How does a binder grip a helical surface where greasy side chains lie among many charged ones? It must cover the nonpolar patches without stripping water from charges that it leaves unpaired. That is the problem posed by the UPF0122 protein LAF_1235 from Limosilactobacillus fermentum.

Target: MELEKNERINALFAFYQPLLTAKQNDYLQLYYADDYSLGEIATEFSVSRQAVYDNIKRTEKILEGYEQKLHLYAEFEARNQQADRIRDYVLSHYPTDQTLRDLIDGMENLEAK

Starting binder, a nanobody: EVQLVESGGGVVQPGRSLRLSCAASGFILYGYEMHWVRQAPGKGLEWIGNIGTDGSTKYNPSLKSLVTISRDDSTNTLYLQMNSLRAEDTAIYYCARARPGFRRGLFLRAFFRYWGKGTLVTVSS

Predicted structure:
Amino acid sequence: MELEKNERINALFAFYQPLLTAKQNDYLQLYYADDYSLGEIATEFSVSRQAVYDNIKRTEKILEGYEQKLHLYAEFEARNQQADRIRDYVLSHYPTDQTLRDLIDGMENLEAK
Amino acid sequence: EVQLVESGGGVVQPGRSLRLSCAASGFILYGYEMHWVRQAPGKGLEWIGNIGTDGSTKYNPSLKSLVTISRDDSTNTLYLQMNSLRAEDTAIYYCARARPGFRRGLFLRAFFRYWGKGTLVTVSS
């Protein structure tokens, strides 16, 4: 199991899902989010395993293309890394300051949109 | 460098209890929402539960009476207590650090920024 590879495609899917067709969404949902096998998806949609594989591989390329132009995931990662540094600094130096902890939580909650 | 190392797995008989540990380094554990997830052979990822920065816990409703998540801030260690183990609890168990703002659901695998390598729990007679 390659959690790092799966994590990336799942993350790109989360950011760019609205730009995919219904079939692309269905296949990626089942394969990456729900951990269906290619055979299980093929049976569900009455298509060949090769057709499922080809669609998924094409969709992966489309997602990477969107990320190459829009950088939504890369920028999210960069912001999270900086937020981690701020949080660890605050917890180390101001562990009893609840207002600072609330402000950090508020900042990171903006990413929930 | 952020690291999460799970331990405590092994072979146990049905009905027994087991406590898993997750040693965290590179960050202050109680400053982050921490989760336990598992993957049974041939199955998808299953969320077990979490512990928030305020110490509150939430659990998968199907497991709520069987599991307890806790942490020890002085040792930077997260725990999963599992009771009344069943064969269906056989899985690789992972601790994971959540990313604030990422919604759970369709992309459970992407919800967590850092994962451990997992610890195998096998429940068999």

Every structure and binding outcome here is computed, and none is measured. Numbering runs sequentially along each chain, not by an antibody scheme. Changed residues belong to the binder, and the partners they touch belong to the target. Each step starts from the best design so far, and its changes are kept only if it ranks higher.

## Step 1: Two CDR1 aromatics

What do F27H and Y30S do? The starting design has no reliable placement on the target, so neither old ring has known partners. The variant ranks lower and is also unplaced, leaving no contacts to explain why.

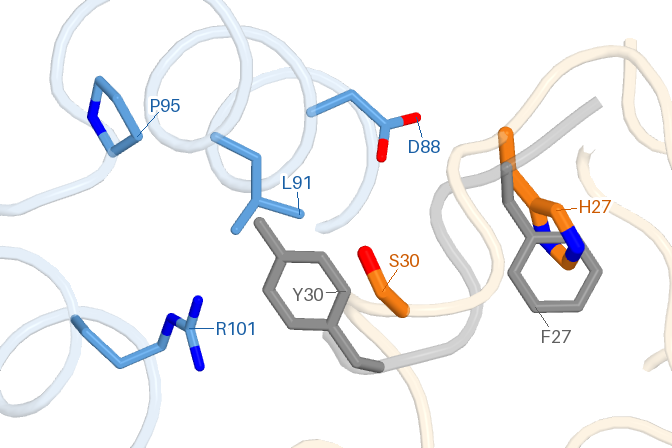
Y30S and F27H near target D88, L91 and R101, with old side chains gray, new ones orange and target residues blue. In every panel, a dashed line is a polar contact in that particular model; the text counts only contacts that most of the models share.

## Step 2: Leucine and proline

What about I28L in CDR1 and R103P in CDR3, again with no known partners? Predicted affinity rises sharply, and both are kept. The binder now settles into place, L28 against target L91 and P103 against A14 and F15. Proline may stiffen the loop and suit this nonpolar patch, though either change could contribute.

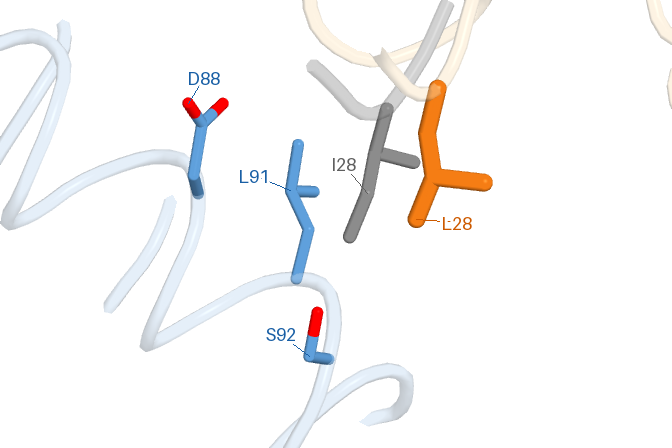
I28L beside target D88, L91 and S92.

## Step 3: Similar side chains

Do L106I and R109K matter? L106 rests on target F13, Q17 and Q29, while R109 pairs with D35 near the like-charged K5. The calculation disfavors the pair. I106 retains F13 and Q17, and the K109 backbone hydrogen-bonds to N10. Losing the D35 salt bridge may cost something in this setting.

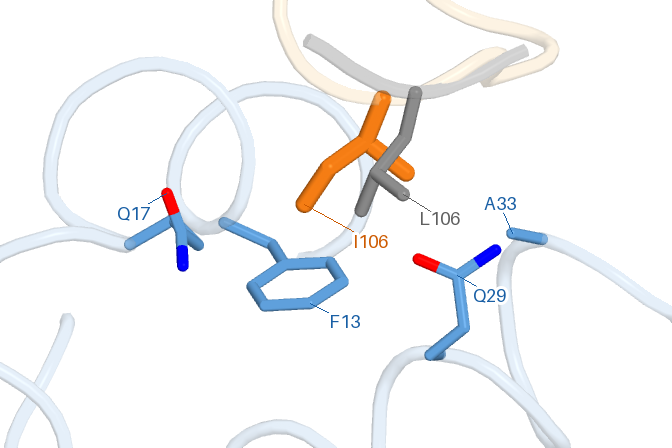
L106I beside target F13, Q17 and Q29.

## Step 4: The end of CDR3

What happens with F111Q and R113K, where neither old residue has a steady partner? The ranking hardly moves. K113 forms a salt bridge with target D84, but binder R99 loses its bridge to E77, so the two may cancel.

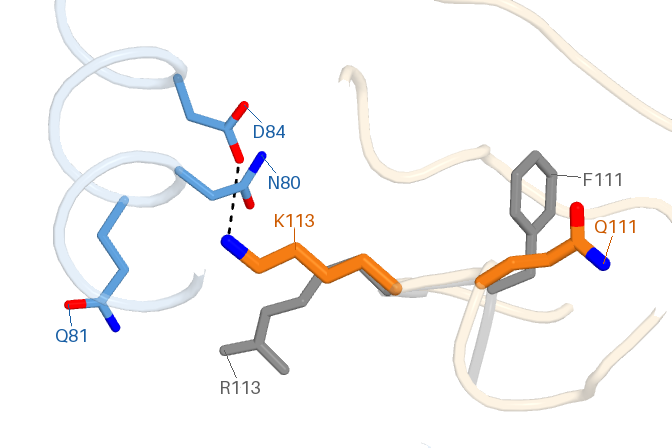
R113K and F111Q with target N80, Q81 and D84.

## Step 5: Isoleucine and histidine

How do Y30I and L108H fare? Y30 lies against target L91 and R101, and L108 among N10, F13, A14 and A33. Predicted affinity falls. I30 only grazes its partners, and H108 hydrogen-bonds to N10 and the backbone of target Y32 but leaves F13 and A14. Polar bonds may not repay the lost nonpolar contact.

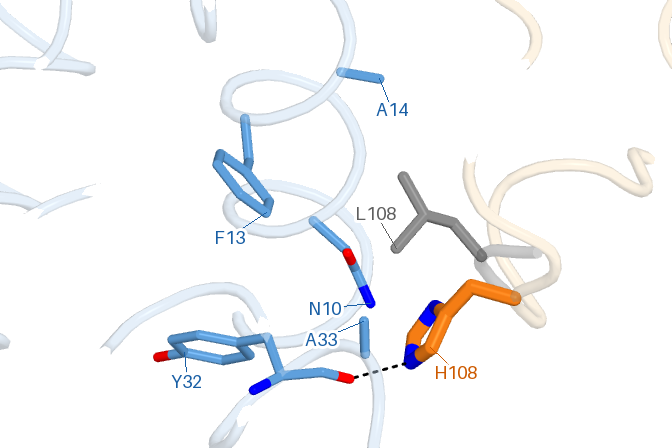
L108H among target N10, F13, A14, Y32 and A33.

## Step 6: Two new rings

What follows from G31Y and R99H? The G31 backbone bonds to target R87, while R99 touches F76 and pairs with E77. The design ranks far lower and loses its reliable placement. Tyrosine may not fit where glycine sits, but histidine could also be responsible.

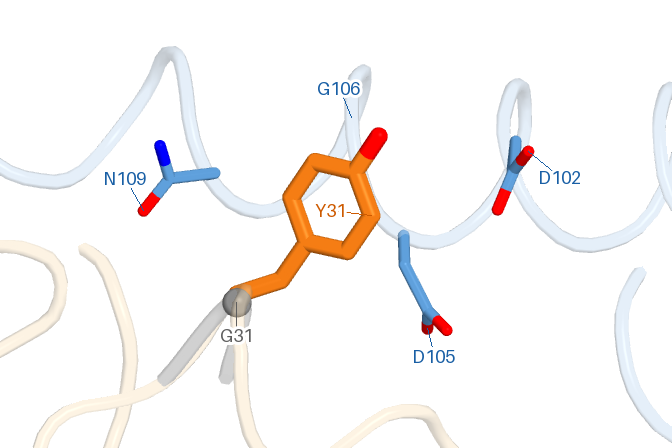
G31Y near target D102, D105 and N109, with the old binder laid onto the new pose.

## Step 7: Two arginines

What if R99Y accompanies R113K? R99 meets target F76 and E77, and R113 has no steady partner. The pair is predicted to stabilize the complex and is kept. Y99 lies against F76 and N80 and hydrogen-bonds to E77, while K113 engages N80 and D84. Given step 4, the likelier contributor is tyrosine, whose ring and hydroxyl suit this mixed patch.

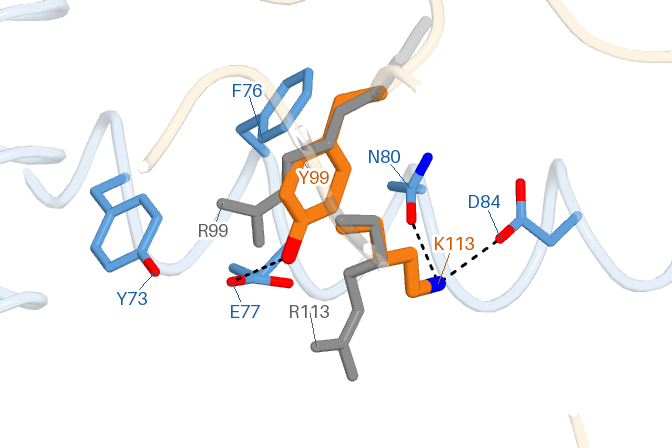
R99Y and R113K with target F76, E77, N80 and D84.

## Step 8: A new pairing

How do L106I and F111Q behave together? L106 now touches target F13 and Q29, and F111 has no lasting contact. Predicted affinity rises, and both carry forward. I106 meets F13 and Q17, while Q111 stays unpartnered. These small differences do not explain the gain.

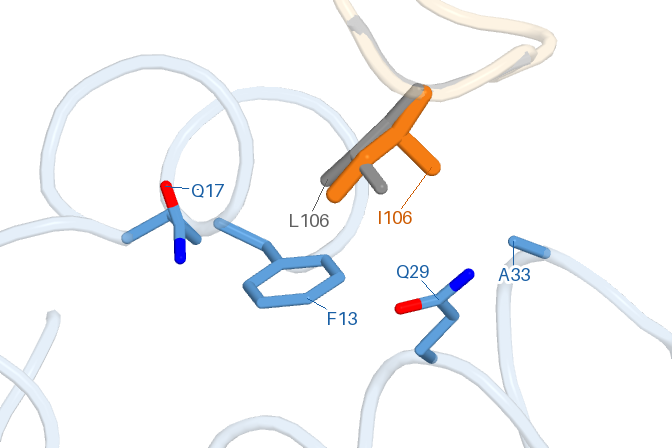
L106I with target F13, Q17, Q29 and A33.

## Step 9: Smaller side chains

What comes of Y99V and L108S? Y99 covers target F76, E77 and N80, and L108 covers N10, F13, A14 and A33. The calculation strongly disfavors them. V99 reaches only F76, and S108 merely hydrogen-bonds to N10. Both probably leave too much surface uncovered.

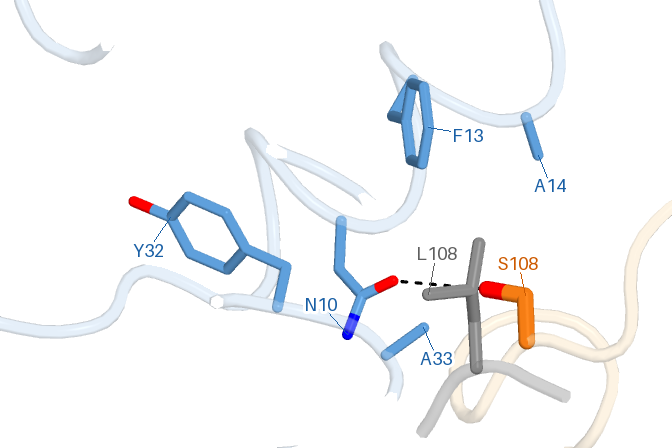
L108S among target N10, F13, A14 and A33.

## Step 10: Arginines restored

What do the reversions P103R and K113R bring? P103 sits on target A14 and F15, and binder K113 bonds to N80 and D84. Predicted affinity falls steeply. The binder shifts, with R103 near the target's own positive K113, and CDR1 loses contacts. R113 adds a bridge to E77, but giving up proline's nonpolar seat may outweigh it.

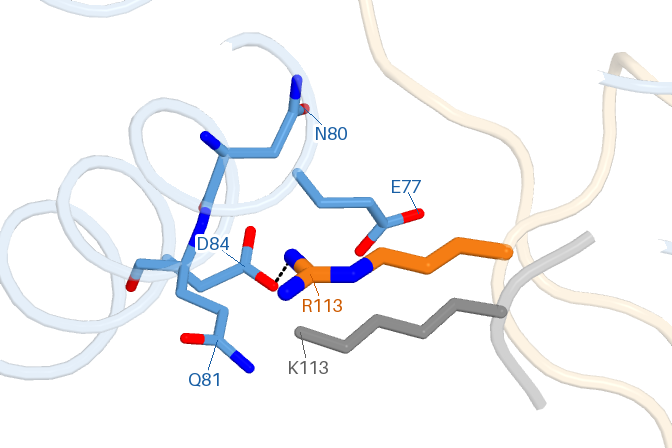
K113R beside target E77, N80, Q81 and D84.

## Step 11: Moving charges

How does the site take T53E, in CDR2, with R109Y? T53 hydrogen-bonds to target D105, and R109 pairs with E7. The design ranks lower. E53 bridges to target R87 and K113 but approaches the negative D105, while Y109 finds no steady partner. Repulsion and the lost E7 bridge may both count.

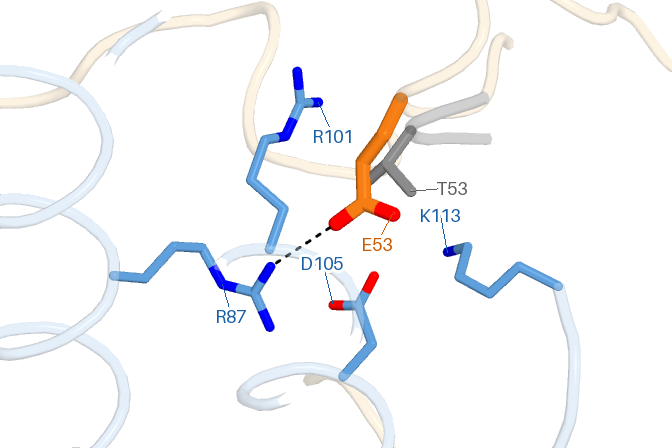
T53E among target R87, R101, D105 and K113.

## Step 12: Adding charges

What about Y32R and G101D? Binder Y32 lies on target D84 and R87 and bonds to D88, while G101 skims F76, E108, E111 and A112. The pair is predicted to destabilize the complex. R32 bridges to D84 and D88 but nears R87, and D101 presses against E108. Each new charge meets a like charge, a plausible cost.

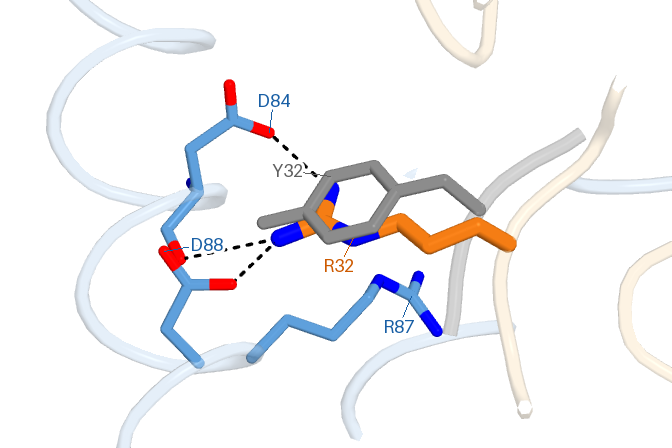
Y32R beside target D84, R87 and D88.

## Step 13: Methionine and threonine

Where do Y30M and R109T lead? Y30 contacts target L91 and R101, and R109 pairs with E7. Predicted affinity is essentially unchanged. M30 only brushes its partners, and the T109 backbone bonds to N10. Neither the ring nor the salt bridge seems essential.

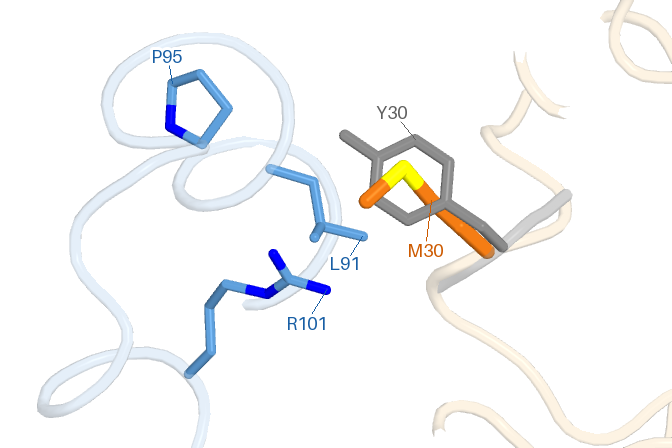
Y30M near target L91, P95 and R101.

## Step 14: Two prolines

How does CDR3 respond to Y99P and R104P? Y99 engages target F76, E77 and N80, whereas R104 just reaches A112. The design drops far down the ranking. P99 touches F76 and N80 without the E77 bond, and P104 has no steady partner. The prolines may also distort the loop.

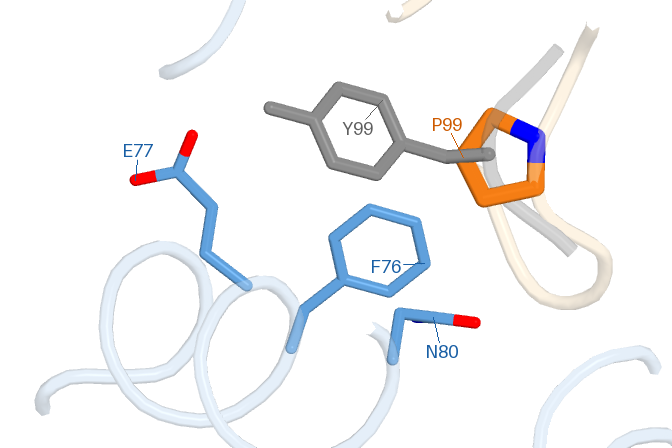
Y99P beside target F76, E77 and N80.

## Step 15: Isoleucine and arginine

What results from Y30I with K113R? Y30 rests on target L91 and R101, and binder K113 bonds to N80 and D84. The combination is disfavored by the calculation. R113 keeps both bonds, but I30 makes scant contact, and binder L28 and G31 lose their partners. Branched isoleucine may unsettle CDR1.

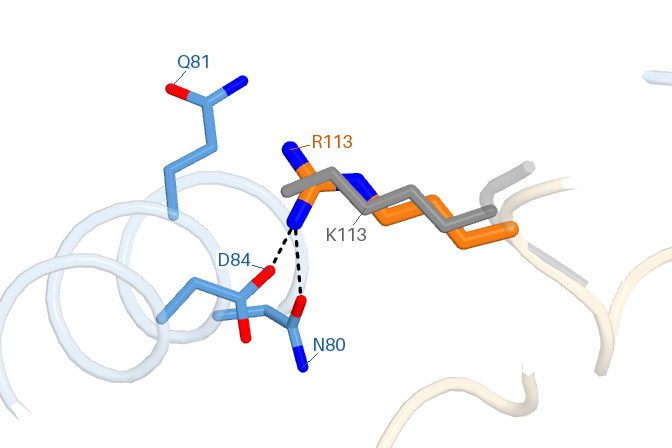
K113R with target N80, Q81 and D84.

## Step 16: Two tyrosines

What do Y30L and Y99H do? Y30 meets target L91 and R101, and Y99 meets F76, E77 and N80. Predicted affinity falls a long way. L30 offers only a backbone bond to R101, and H99 retains F76 and N80 but loses E77. Since position 30 tolerates methionine, the shorter ring at 99 is the likelier cause.

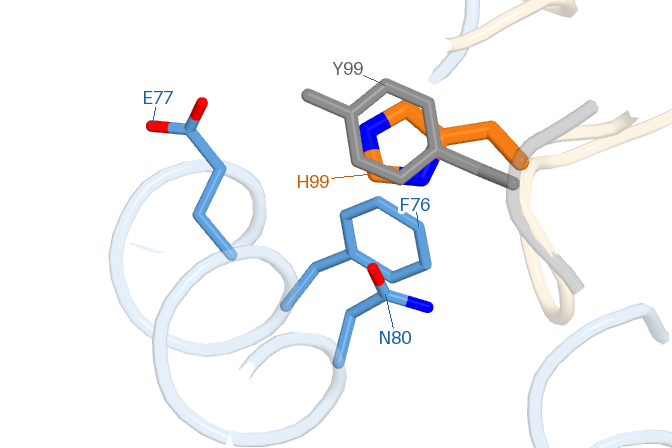
Y99H beside target F76, E77 and N80.

## Step 17: Larger side chains

What happens with G101F and A110Q? G101 lightly touches the target around F76 and E108, and A110 sits on N10 and A11. They are predicted to destabilize the complex greatly. F101 contacts a broad patch including F76, M107 and E108, and Q110 reaches E7, yet binder F102 leaves F15. The added bulk may wedge other contacts apart.

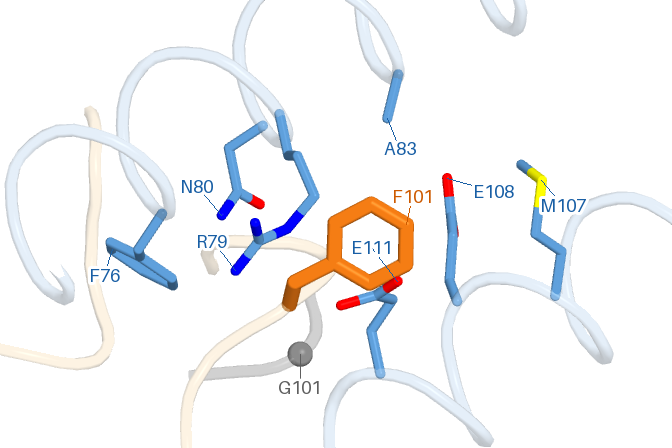
G101F among target F76, N80, M107 and E108.

## Step 18: Two serines

How do Y30S and T53S compare? Y30 leans on target L91 and R101, and T53 bonds to D105. The design ranks about level. S30 bonds to R101 through its backbone, and S53 grazes R101 and D105. The old side-chain contacts appear dispensable.

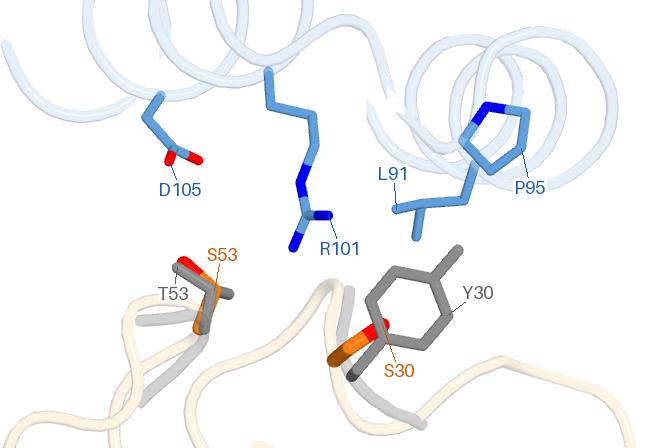
Y30S and T53S near target L91, R101 and D105.

## Step 19: Swapping isomers

Do the reversions L28I and I106L matter? L28 touches target L91, and I106 touches F13 and Q17. Predicted affinity holds steady. I28 retains L91, and L106 meets F13, Q29 and A33. Either isomer seems to serve here, though new framework contacts with target M1 could mask a loss.

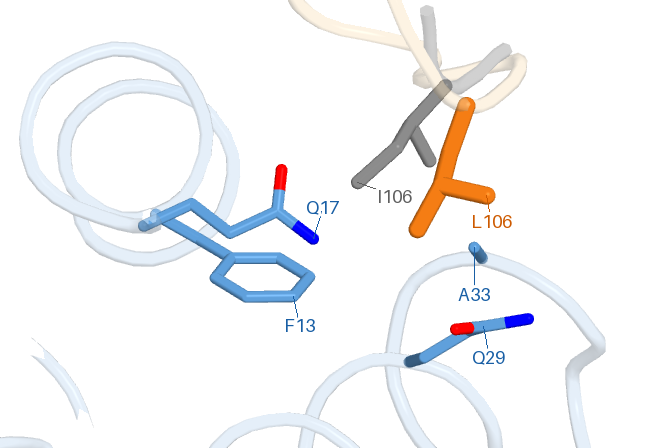
I106L beside target F13, Q17, Q29 and A33.

## What this target wants

The best design overall comes from step 8 and carries I28L, R99Y, R103P, L106I, F111Q and R113K. It ranks far above the start, with a confidently predicted interface.

Its sequence: EVQLVESGGGVVQPGRSLRLSCAASGFLLYGYEMHWVRQAPGKGLEWIGNIGTDGSTKYNPSLKSLVTISRDDSTNTLYLQMNSLRAEDTAIYYCARAYPGFPRGIFLRAQFKYWGKGTLVTVSS

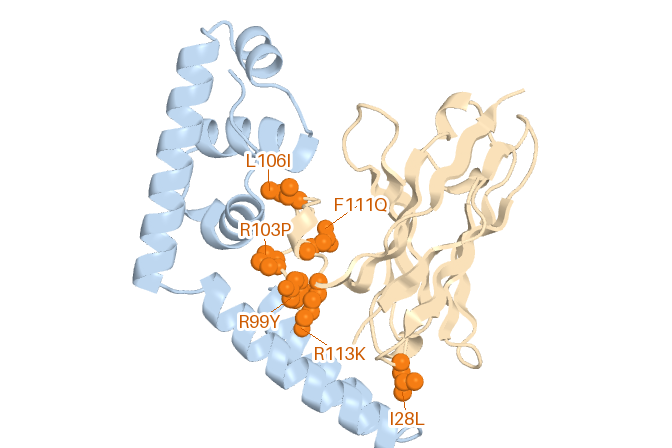
The whole complex, with the target pale blue, the binder pale orange and side chains that differ from the start as orange spheres.

The predictions favor a CDR3 that lays nonpolar side chains over target F13, A14 and F15: phenylalanine at 102, proline at 103, isoleucine or leucine at 106 and leucine at 108. They also favor tyrosine at 99, covering target F76 while bonding to E77. Binder R97 and K113 pair with target D84, and in CDR1, L28 covers target L91 while G31 and Y32 hold the region around target R87. Binder positions 30, 53 and 109 accept some replacements but not others.

The calculation disfavors designs with bulk at binder 31, 101 or 110, polar residues at 108, valine, proline or histidine at 99, or new charges beside like charges. Because changes come in pairs, these preferences are inferences. Together they suggest that extra salt bridges seldom make up for lost nonpolar fit on this target.